# Substitutions in a nanobody against the motility quorum-sensing regulator

The target is the motility quorum-sensing regulator from Pseudomonadota: MEKRTPHTRLHIVQGLVAAGKVKATNTALNGADDLGLTFDDMCSAILGLTAADFFKSMTTYNDHTVWQDVYRPKLSCGDVYLKLTVSNGVLIVSFKEK

The starting nanobody, numbered sequentially rather than by an antibody scheme: QWQLVESGGGLVQAGGSLRLSCTASGFTLANHHMGWYRQTAGNEREWVAFIFTNSVAYYADSVKGRFTISRDNAKNTVYLQMNSLKPEDTAVYYCAALSSRTMRILHWGQGTPVTVSS

Modelled complex:
């Protein structure tokens, strides 16, 4: 399923990151590394997001109750696809060149 | 022995300004990301501003353009300049020091109350 509104409001996401309630998958860490970016840089990217960066929200193939919010920020390294999900904290699922 | 001590809170009229300070002792503030957070009764703490070790700063949408976070590593102090204050800014303000490796909060301050009257 897809929708054009965030599943989790951006200020809630940013608040969780700023409180250290954030992790990344190996996929996201590898994607960031390919761009020369660290975990700290991924957190910085999230804190710098605006509503205009939002692209879509979508469910996972394996669990239609799990939503992922996709942002497309313009960073100094280039345009990025940033995919995250929220449960107890923020999980950065994907971080790669757009 | 670590300690974070906030100061500068108080009562101010809407439209006014306050400058909060948070001074670290027992550890080096320069090696930490720093954040300001606020809490109203019955609610969870809300992020307000965040400053990285390299001094890049980010703000919650509700305070952008009105609040400025800064650090003075020589004084082991982080500041929050709050301008154009609104009654909605009324809260207890906390500073925190975060690990630059894990983004986890390592130290909280005691909090300083801010009341903005209309």

All structures and binding changes here are computer predictions, not lab measurements.

## Variant 1: Y58→H

Y58, in the binder's CDR2 loop, hydrogen-bonds to target S44 and rests against S44, L47 and G48 on a target helix. With histidine in its place, the nanobody is predicted to bind much more tightly, and this variant becomes the current lead.

H58 keeps those contacts and adds a hydrogen bond to the backbone of S44. Nearby, binder F52 gains contact with target C43, while binder W47 loses touch with target G15. A compact polar ring may fit against this helix more comfortably than the longer tyrosine.

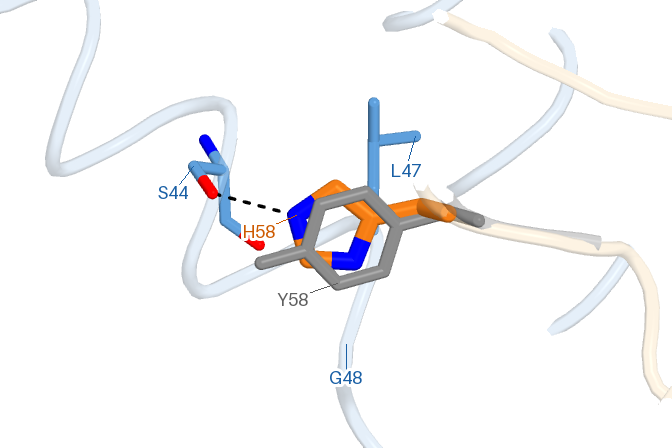
Y58→H beside target S44, L47 and G48, with the old side chain in gray, the new one in orange and target residues in blue. Here and below, any dashes link polar atoms that lie close in one sampled model; only those that persist from model to model count as bonds in the text.

## Variant 2: H58→F

Phenylalanine replaces the new histidine, which hydrogen-bonds to target S44 and touches L47 and G48. By the model, this variant is far less likely to bind than the current lead.

No reliable bound arrangement emerges, so there are no new contacts to interpret. Phenylalanine's ring cannot hydrogen-bond to serine as histidine's does, which probably contributes. H58 stays.

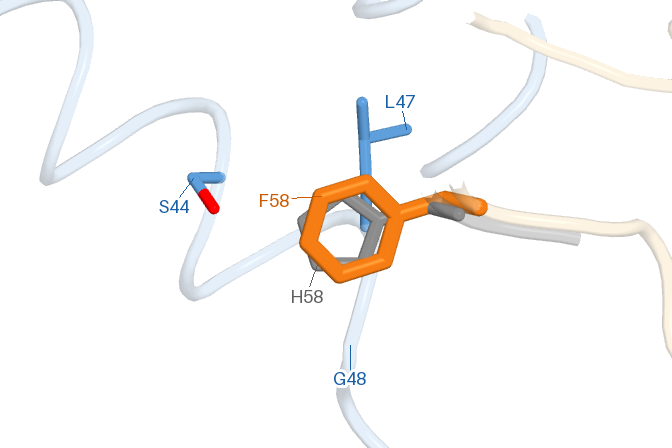
H58→F, shown with target S44, L47 and G48.

## Variant 3: R104→E

R104, in the binder's CDR3, only grazes target G20, and glutamate reverses its charge. The result is expected to be a stronger binder and takes over as the current lead.

E104 is just as peripheral as the arginine, but its binder neighbour M103 now reaches target V22. Removing the long, positive side chain may help the loop settle, though direct contacts at position 104 do not explain the gain.

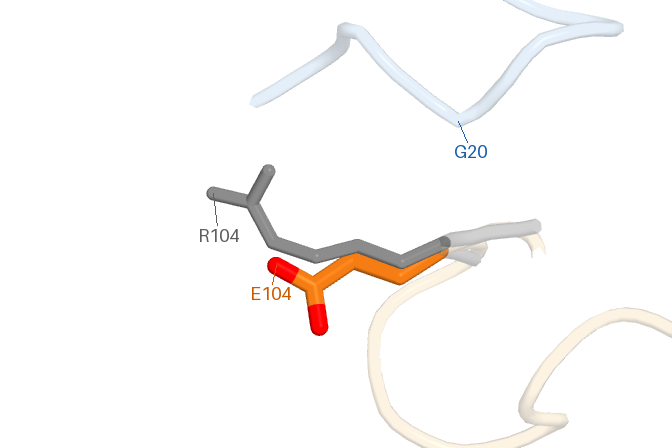
R104→E next to target G20.

## Variant 4: H58→T

In the current lead, binder H58 hydrogen-bonds to target S44 and lies against S44 and L47. Swapping it for threonine gives a variant predicted to bind much more weakly, so histidine is kept.

The model cannot place this nanobody on the target with confidence. Threonine can form hydrogen bonds, but its short, branched side chain probably lacks the reach and flat surface of the ring.

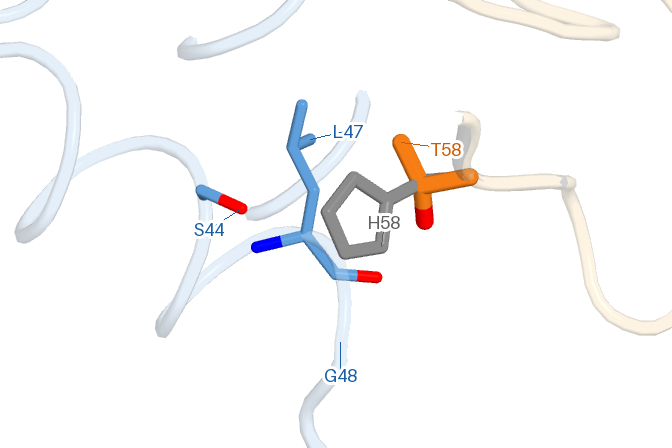
H58→T laid onto the earlier design's pose, with target S44, L47 and G48.

## Variant 5: R101→E

Another CDR3 arginine, R101, brushes target F39 and is changed to glutamate. Predicted binding is about the same, and the current lead keeps R101.

E101 makes no consistent contact with the target. Tolerance of a full charge reversal suggests that this side chain contributes little to the interface.

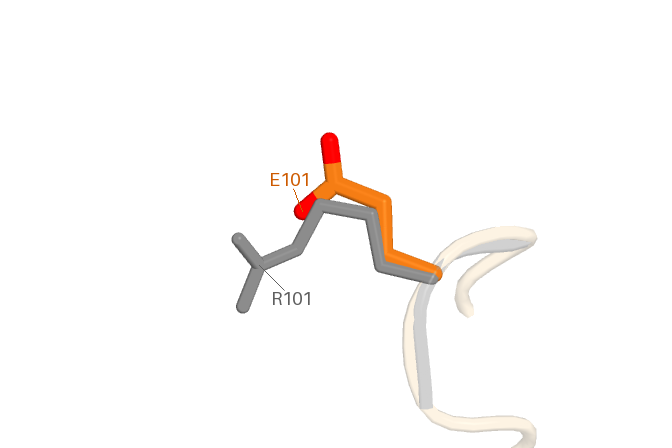
R101→E, with no target residue close enough to be drawn.

## Variant 6: F50→Y

Binder F50, in CDR2, sits against target A18 and L47. Tyrosine adds only a hydroxyl to its ring. The model rates the variant far less likely to bind, and F50 remains.

The predicted complex is too uncertain to show contacts. A plausible reason for the drop is that the hydroxyl crowds a snug, nonpolar site, where it would have to shed water without finding a good hydrogen-bond partner.

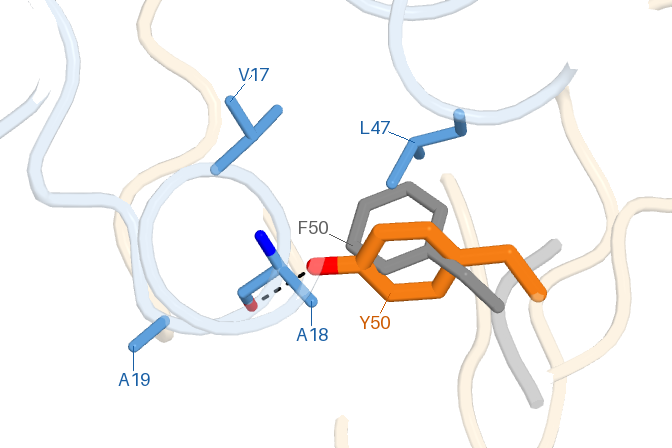
F50→Y among target V17, A18, A19 and L47.

## Variant 7: E104→T

Threonine replaces binder E104, which makes only glancing contact with target G20. The variant is expected to bind about as well as the current lead, so E104 carries forward.

T104 skims G20 in the same way, and binder M103 picks up target F39. Since a neutral residue serves as well as glutamate, the earlier gain here probably owes more to losing arginine than to adding negative charge.

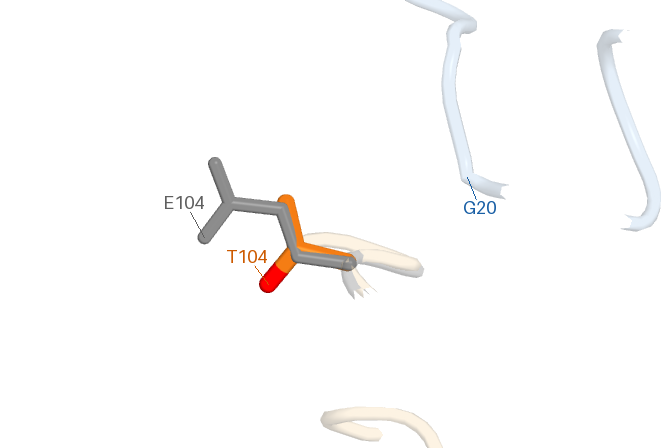
E104→T next to target G20.

## Variant 8: L98→F

L98, in the binder's CDR3, lies just within reach of target A18 and G20. Putting the larger phenylalanine here leaves predicted binding essentially unchanged, and the substitution is not kept.

F98 settles against A18. Meanwhile, binder M103 gains contact with target F39 but loses its backbone hydrogen bond to the backbone of G20. The added packing and the lost bond may roughly cancel.

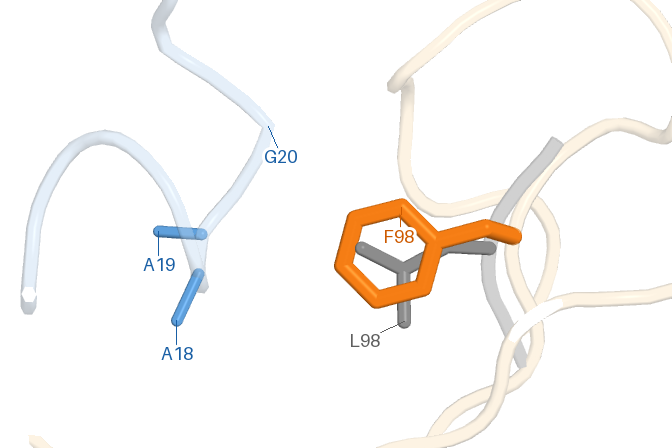
L98→F, shown with target A18, A19 and G20.

## Variant 9: R101→M

Binder R101, with its faint contact to target F39, now becomes methionine, which is flexible but uncharged. By the model, binding is neither more nor less likely, and the current lead stands.

M101 finds no lasting partner on the target. Positive, negative and nonpolar side chains all fare alike here, as one would expect at the fringe of an interface.

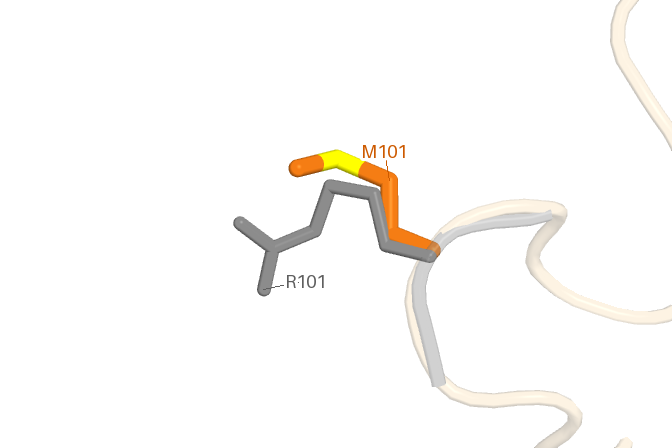
R101→M, with no target residue near enough to appear.

## Variant 10: F52→N

The ring of F52, in the binder's CDR2, spans target D40, C43, S44 and L47 along a helix. Asparagine is smaller and polar. This variant is expected to be a much weaker binder and is set aside.

N52 has no stable hold on the target, and the effects spread: binder F50 loses target A18, and binder H58 loses its hydrogen bonds to target S44. The phenyl ring seems both to cover the helix and to keep neighbouring binder residues seated.

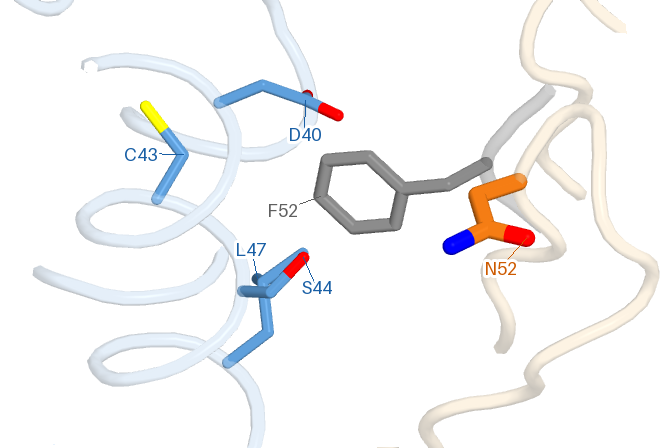
N52 in place of F52 (F52→N), with target D40, C43, S44 and L47.

## Variant 11: H58→Y

The starting tyrosine returns to the binder, now alongside E104, replacing the histidine that engages target S44 and L47. Binding is predicted to be much weaker than for the current lead, which retains H58.

Y58 hydrogen-bonds to S44, including its backbone, just as histidine does, and leans on target L47 and G48 rather than S44. Hydrogen bonding alone therefore cannot account for histidine's advantage. Ring size and the geometry of the fit may matter too.

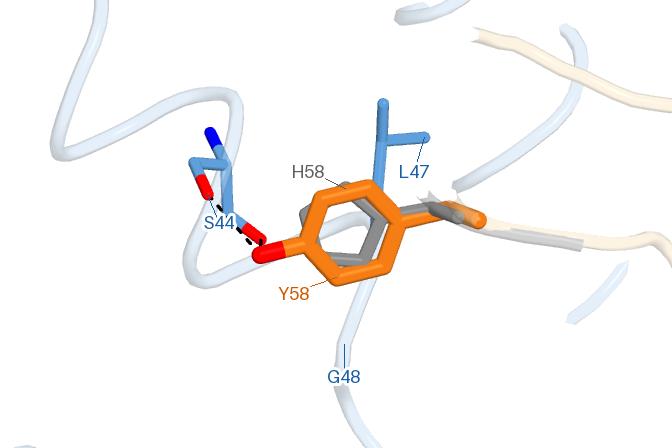
H58→Y beside target S44, L47 and G48.

## Variant 12: H58→F

Phenylalanine is also tried in the binder carrying E104, where H58 bonds to target S44 and touches L47. The model again finds it far less likely to bind, so the current lead is unchanged.

This time the contacts can be read. F58 rests on target L47 and G48 with no hydrogen bond to S44, and binder F52 loses target C43. This supports the idea that an aromatic ring alone is not enough at position 58.

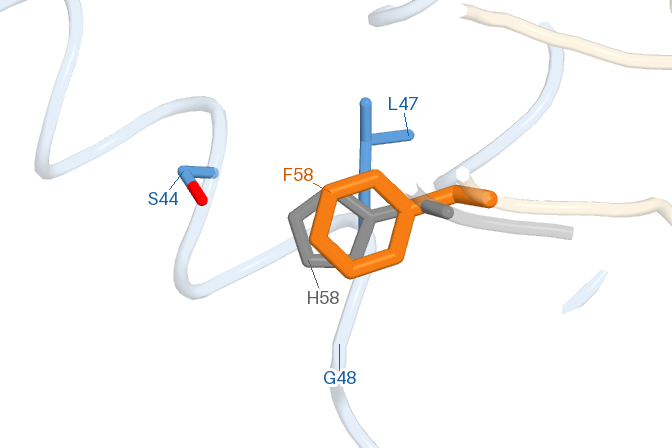
H58→F with target S44, L47 and G48 drawn.

## Variant 13: I105→L

I105, in the binder's CDR3, sits against target A19. Leucine has the same size but branches one carbon farther from the backbone. The variant is predicted to bind more tightly and becomes the current lead.

L105 still contacts A19, while binder M103 gains target F39 and gives up its backbone hydrogen bond with target G20. The same exchange accompanies L98→F with no benefit, so it is unlikely to be the whole explanation. Leucine's shape may simply suit the surface at A19 better.

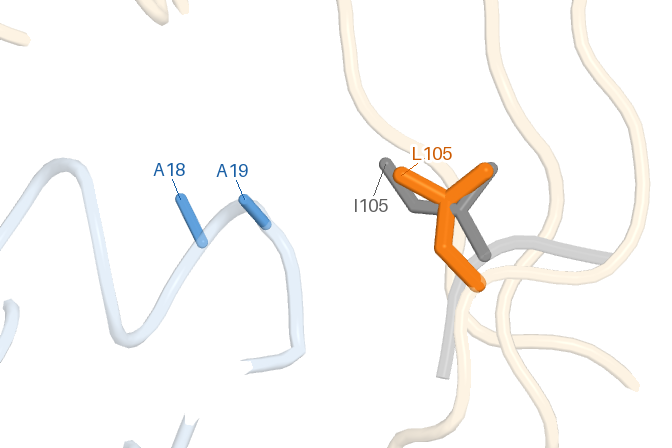
I105→L beside target A18 and A19.

## Variant 14: H58→Y

With E104 and L105 both in the binder, tyrosine again replaces H58 at its contact with target S44 and L47. The model expects a weaker binder, although the drop is smaller than in variant 11. H58 is retained.

Y58 preserves the hydrogen bonds to S44 and touches target S44, L47 and G48. The contacts reveal no obvious defect, leaving the smaller ring's fit as a tentative explanation.

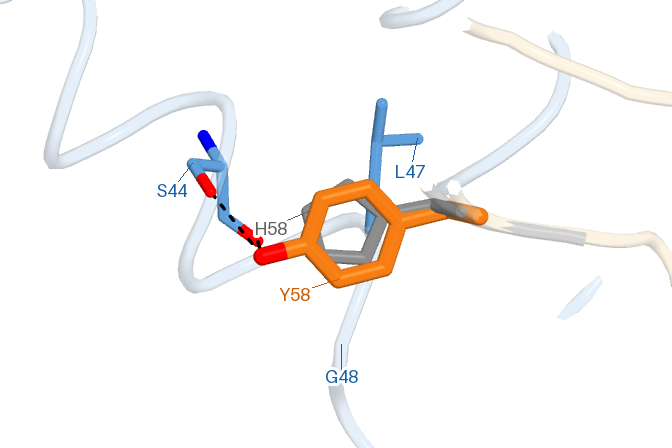
H58→Y, shown with target S44, L47 and G48.

## Variant 15: F52→L

Leucine, nonpolar but not aromatic, replaces the binder ring that covers target D40, C43, S44 and L47. This nanobody is predicted to bind far more weakly, and F52 stays.

L52 reaches only S44. Hydrophobic character alone appears insufficient here, probably because leucine lacks the broad, flat face needed to lie across successive turns of the helix.

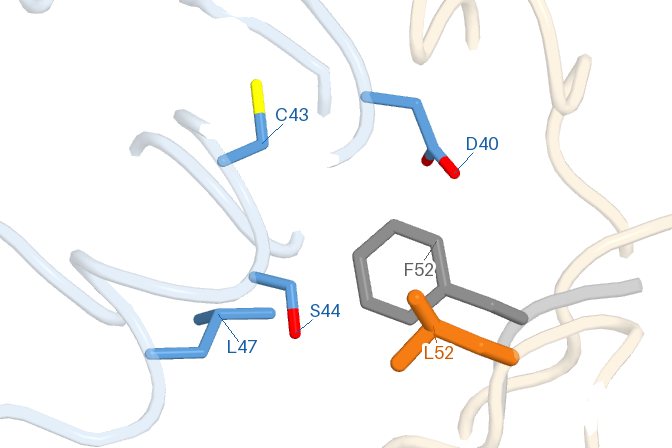
F52→L against target D40, C43, S44 and L47.

## Variant 16: H33→K

H33, in the binder's CDR1, hydrogen-bonds to target D40. Lysine puts a full positive charge opposite that acidic residue. By the model, the variant is less likely to bind, so the current lead keeps H33.

K33 does form a salt bridge with D40, and binder M103 gains contact with target G20. A salt bridge is not automatically an improvement: the cost of pinning down a flexible lysine and stripping water from the charges may outweigh the attraction.

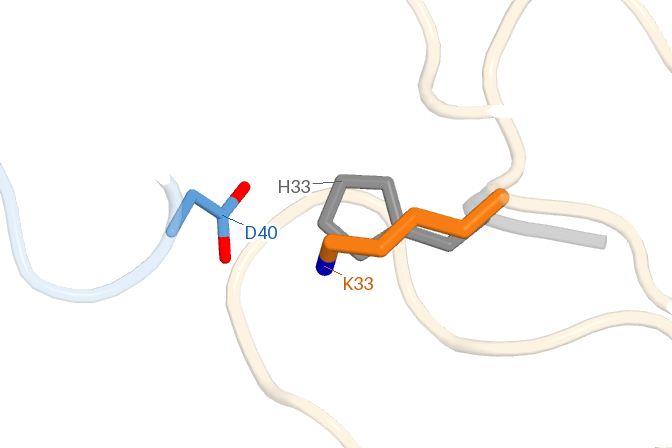
H33→K opposite target D40.

## Variant 17: F52→Y

Tyrosine adds a hydroxyl to binder F52, the ring lying across target D40, C43, S44 and L47. A much weaker binder is expected, and the substitution is dropped.

Y52 hydrogen-bonds to the target backbone at D40 and S44 and still rests on those residues, but it loses C43 and L47. Binder H33 also comes to lie against D40. The hydroxyl may draw the ring away from the nonpolar patch, a contact that asparagine and leucine lose as well.

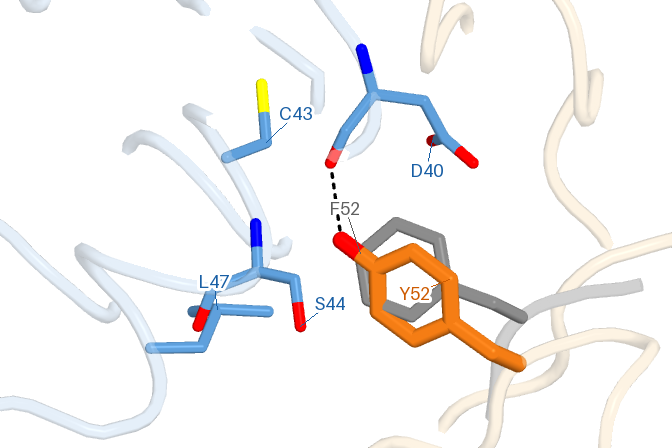
F52→Y with target D40, C43, S44 and L47.

## The final design: Y58→H, R104→E and I105→L

The best design overall is variant 13, which carries these three substitutions. It is predicted to bind much more tightly than the starting nanobody, and the model is confident in its interface.

Its sequence is: QWQLVESGGGLVQAGGSLRLSCTASGFTLANHHMGWYRQTAGNEREWVAFIFTNSVAHYADSVKGRFTISRDNAKNTVYLQMNSLKPEDTAVYYCAALSSRTMELLHWGQGTPVTVSS

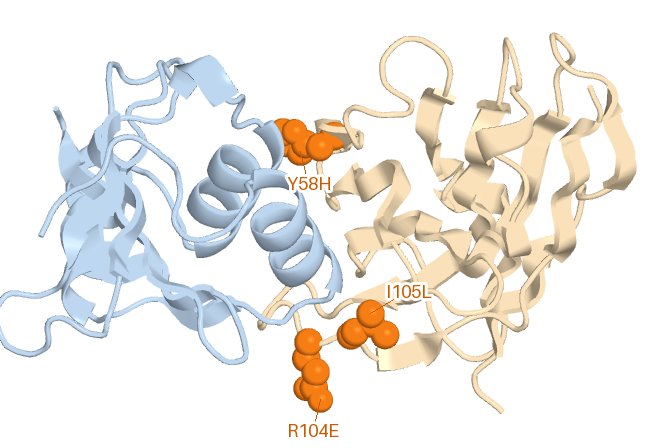
The whole final complex, with the target in pale blue, the binder in pale orange and the side chains changed by Y58→H, R104→E and I105→L as orange spheres.

## What this target wants from a binder

The predictions favor close, largely nonpolar packing against the target's helices around A18 and L47. Binder F50 touches both of those residues, and F52 covers target D40, C43, S44 and L47. Phenylalanine is preferred at each position over every alternative tried. The binder's framework adds W47 against target Q14, G15, A18 and L47, and Y37 hydrogen-bonded to the backbone of A18, though neither is varied here.

For the polar contacts, the model favors compact rings that can hydrogen-bond: binder H58 at target S44, and binder H33 at target D40.

In CDR3, leucine is favored over isoleucine at position 105, against target A19. Binder M103, also never varied, lies against target V17, V22, F39 and C43. Binder position 104 does better without arginine, with glutamate and threonine about equal, while positions 98 and 101 tolerate the substitutions tried.

By these predictions, a binder should avoid an added hydroxyl at 50 or 52, a smaller side chain at 52, lysine at 33, and tyrosine, phenylalanine or threonine at 58. At these central positions, a well-fitting shape appears to count for more than an extra hydrogen bond or salt bridge.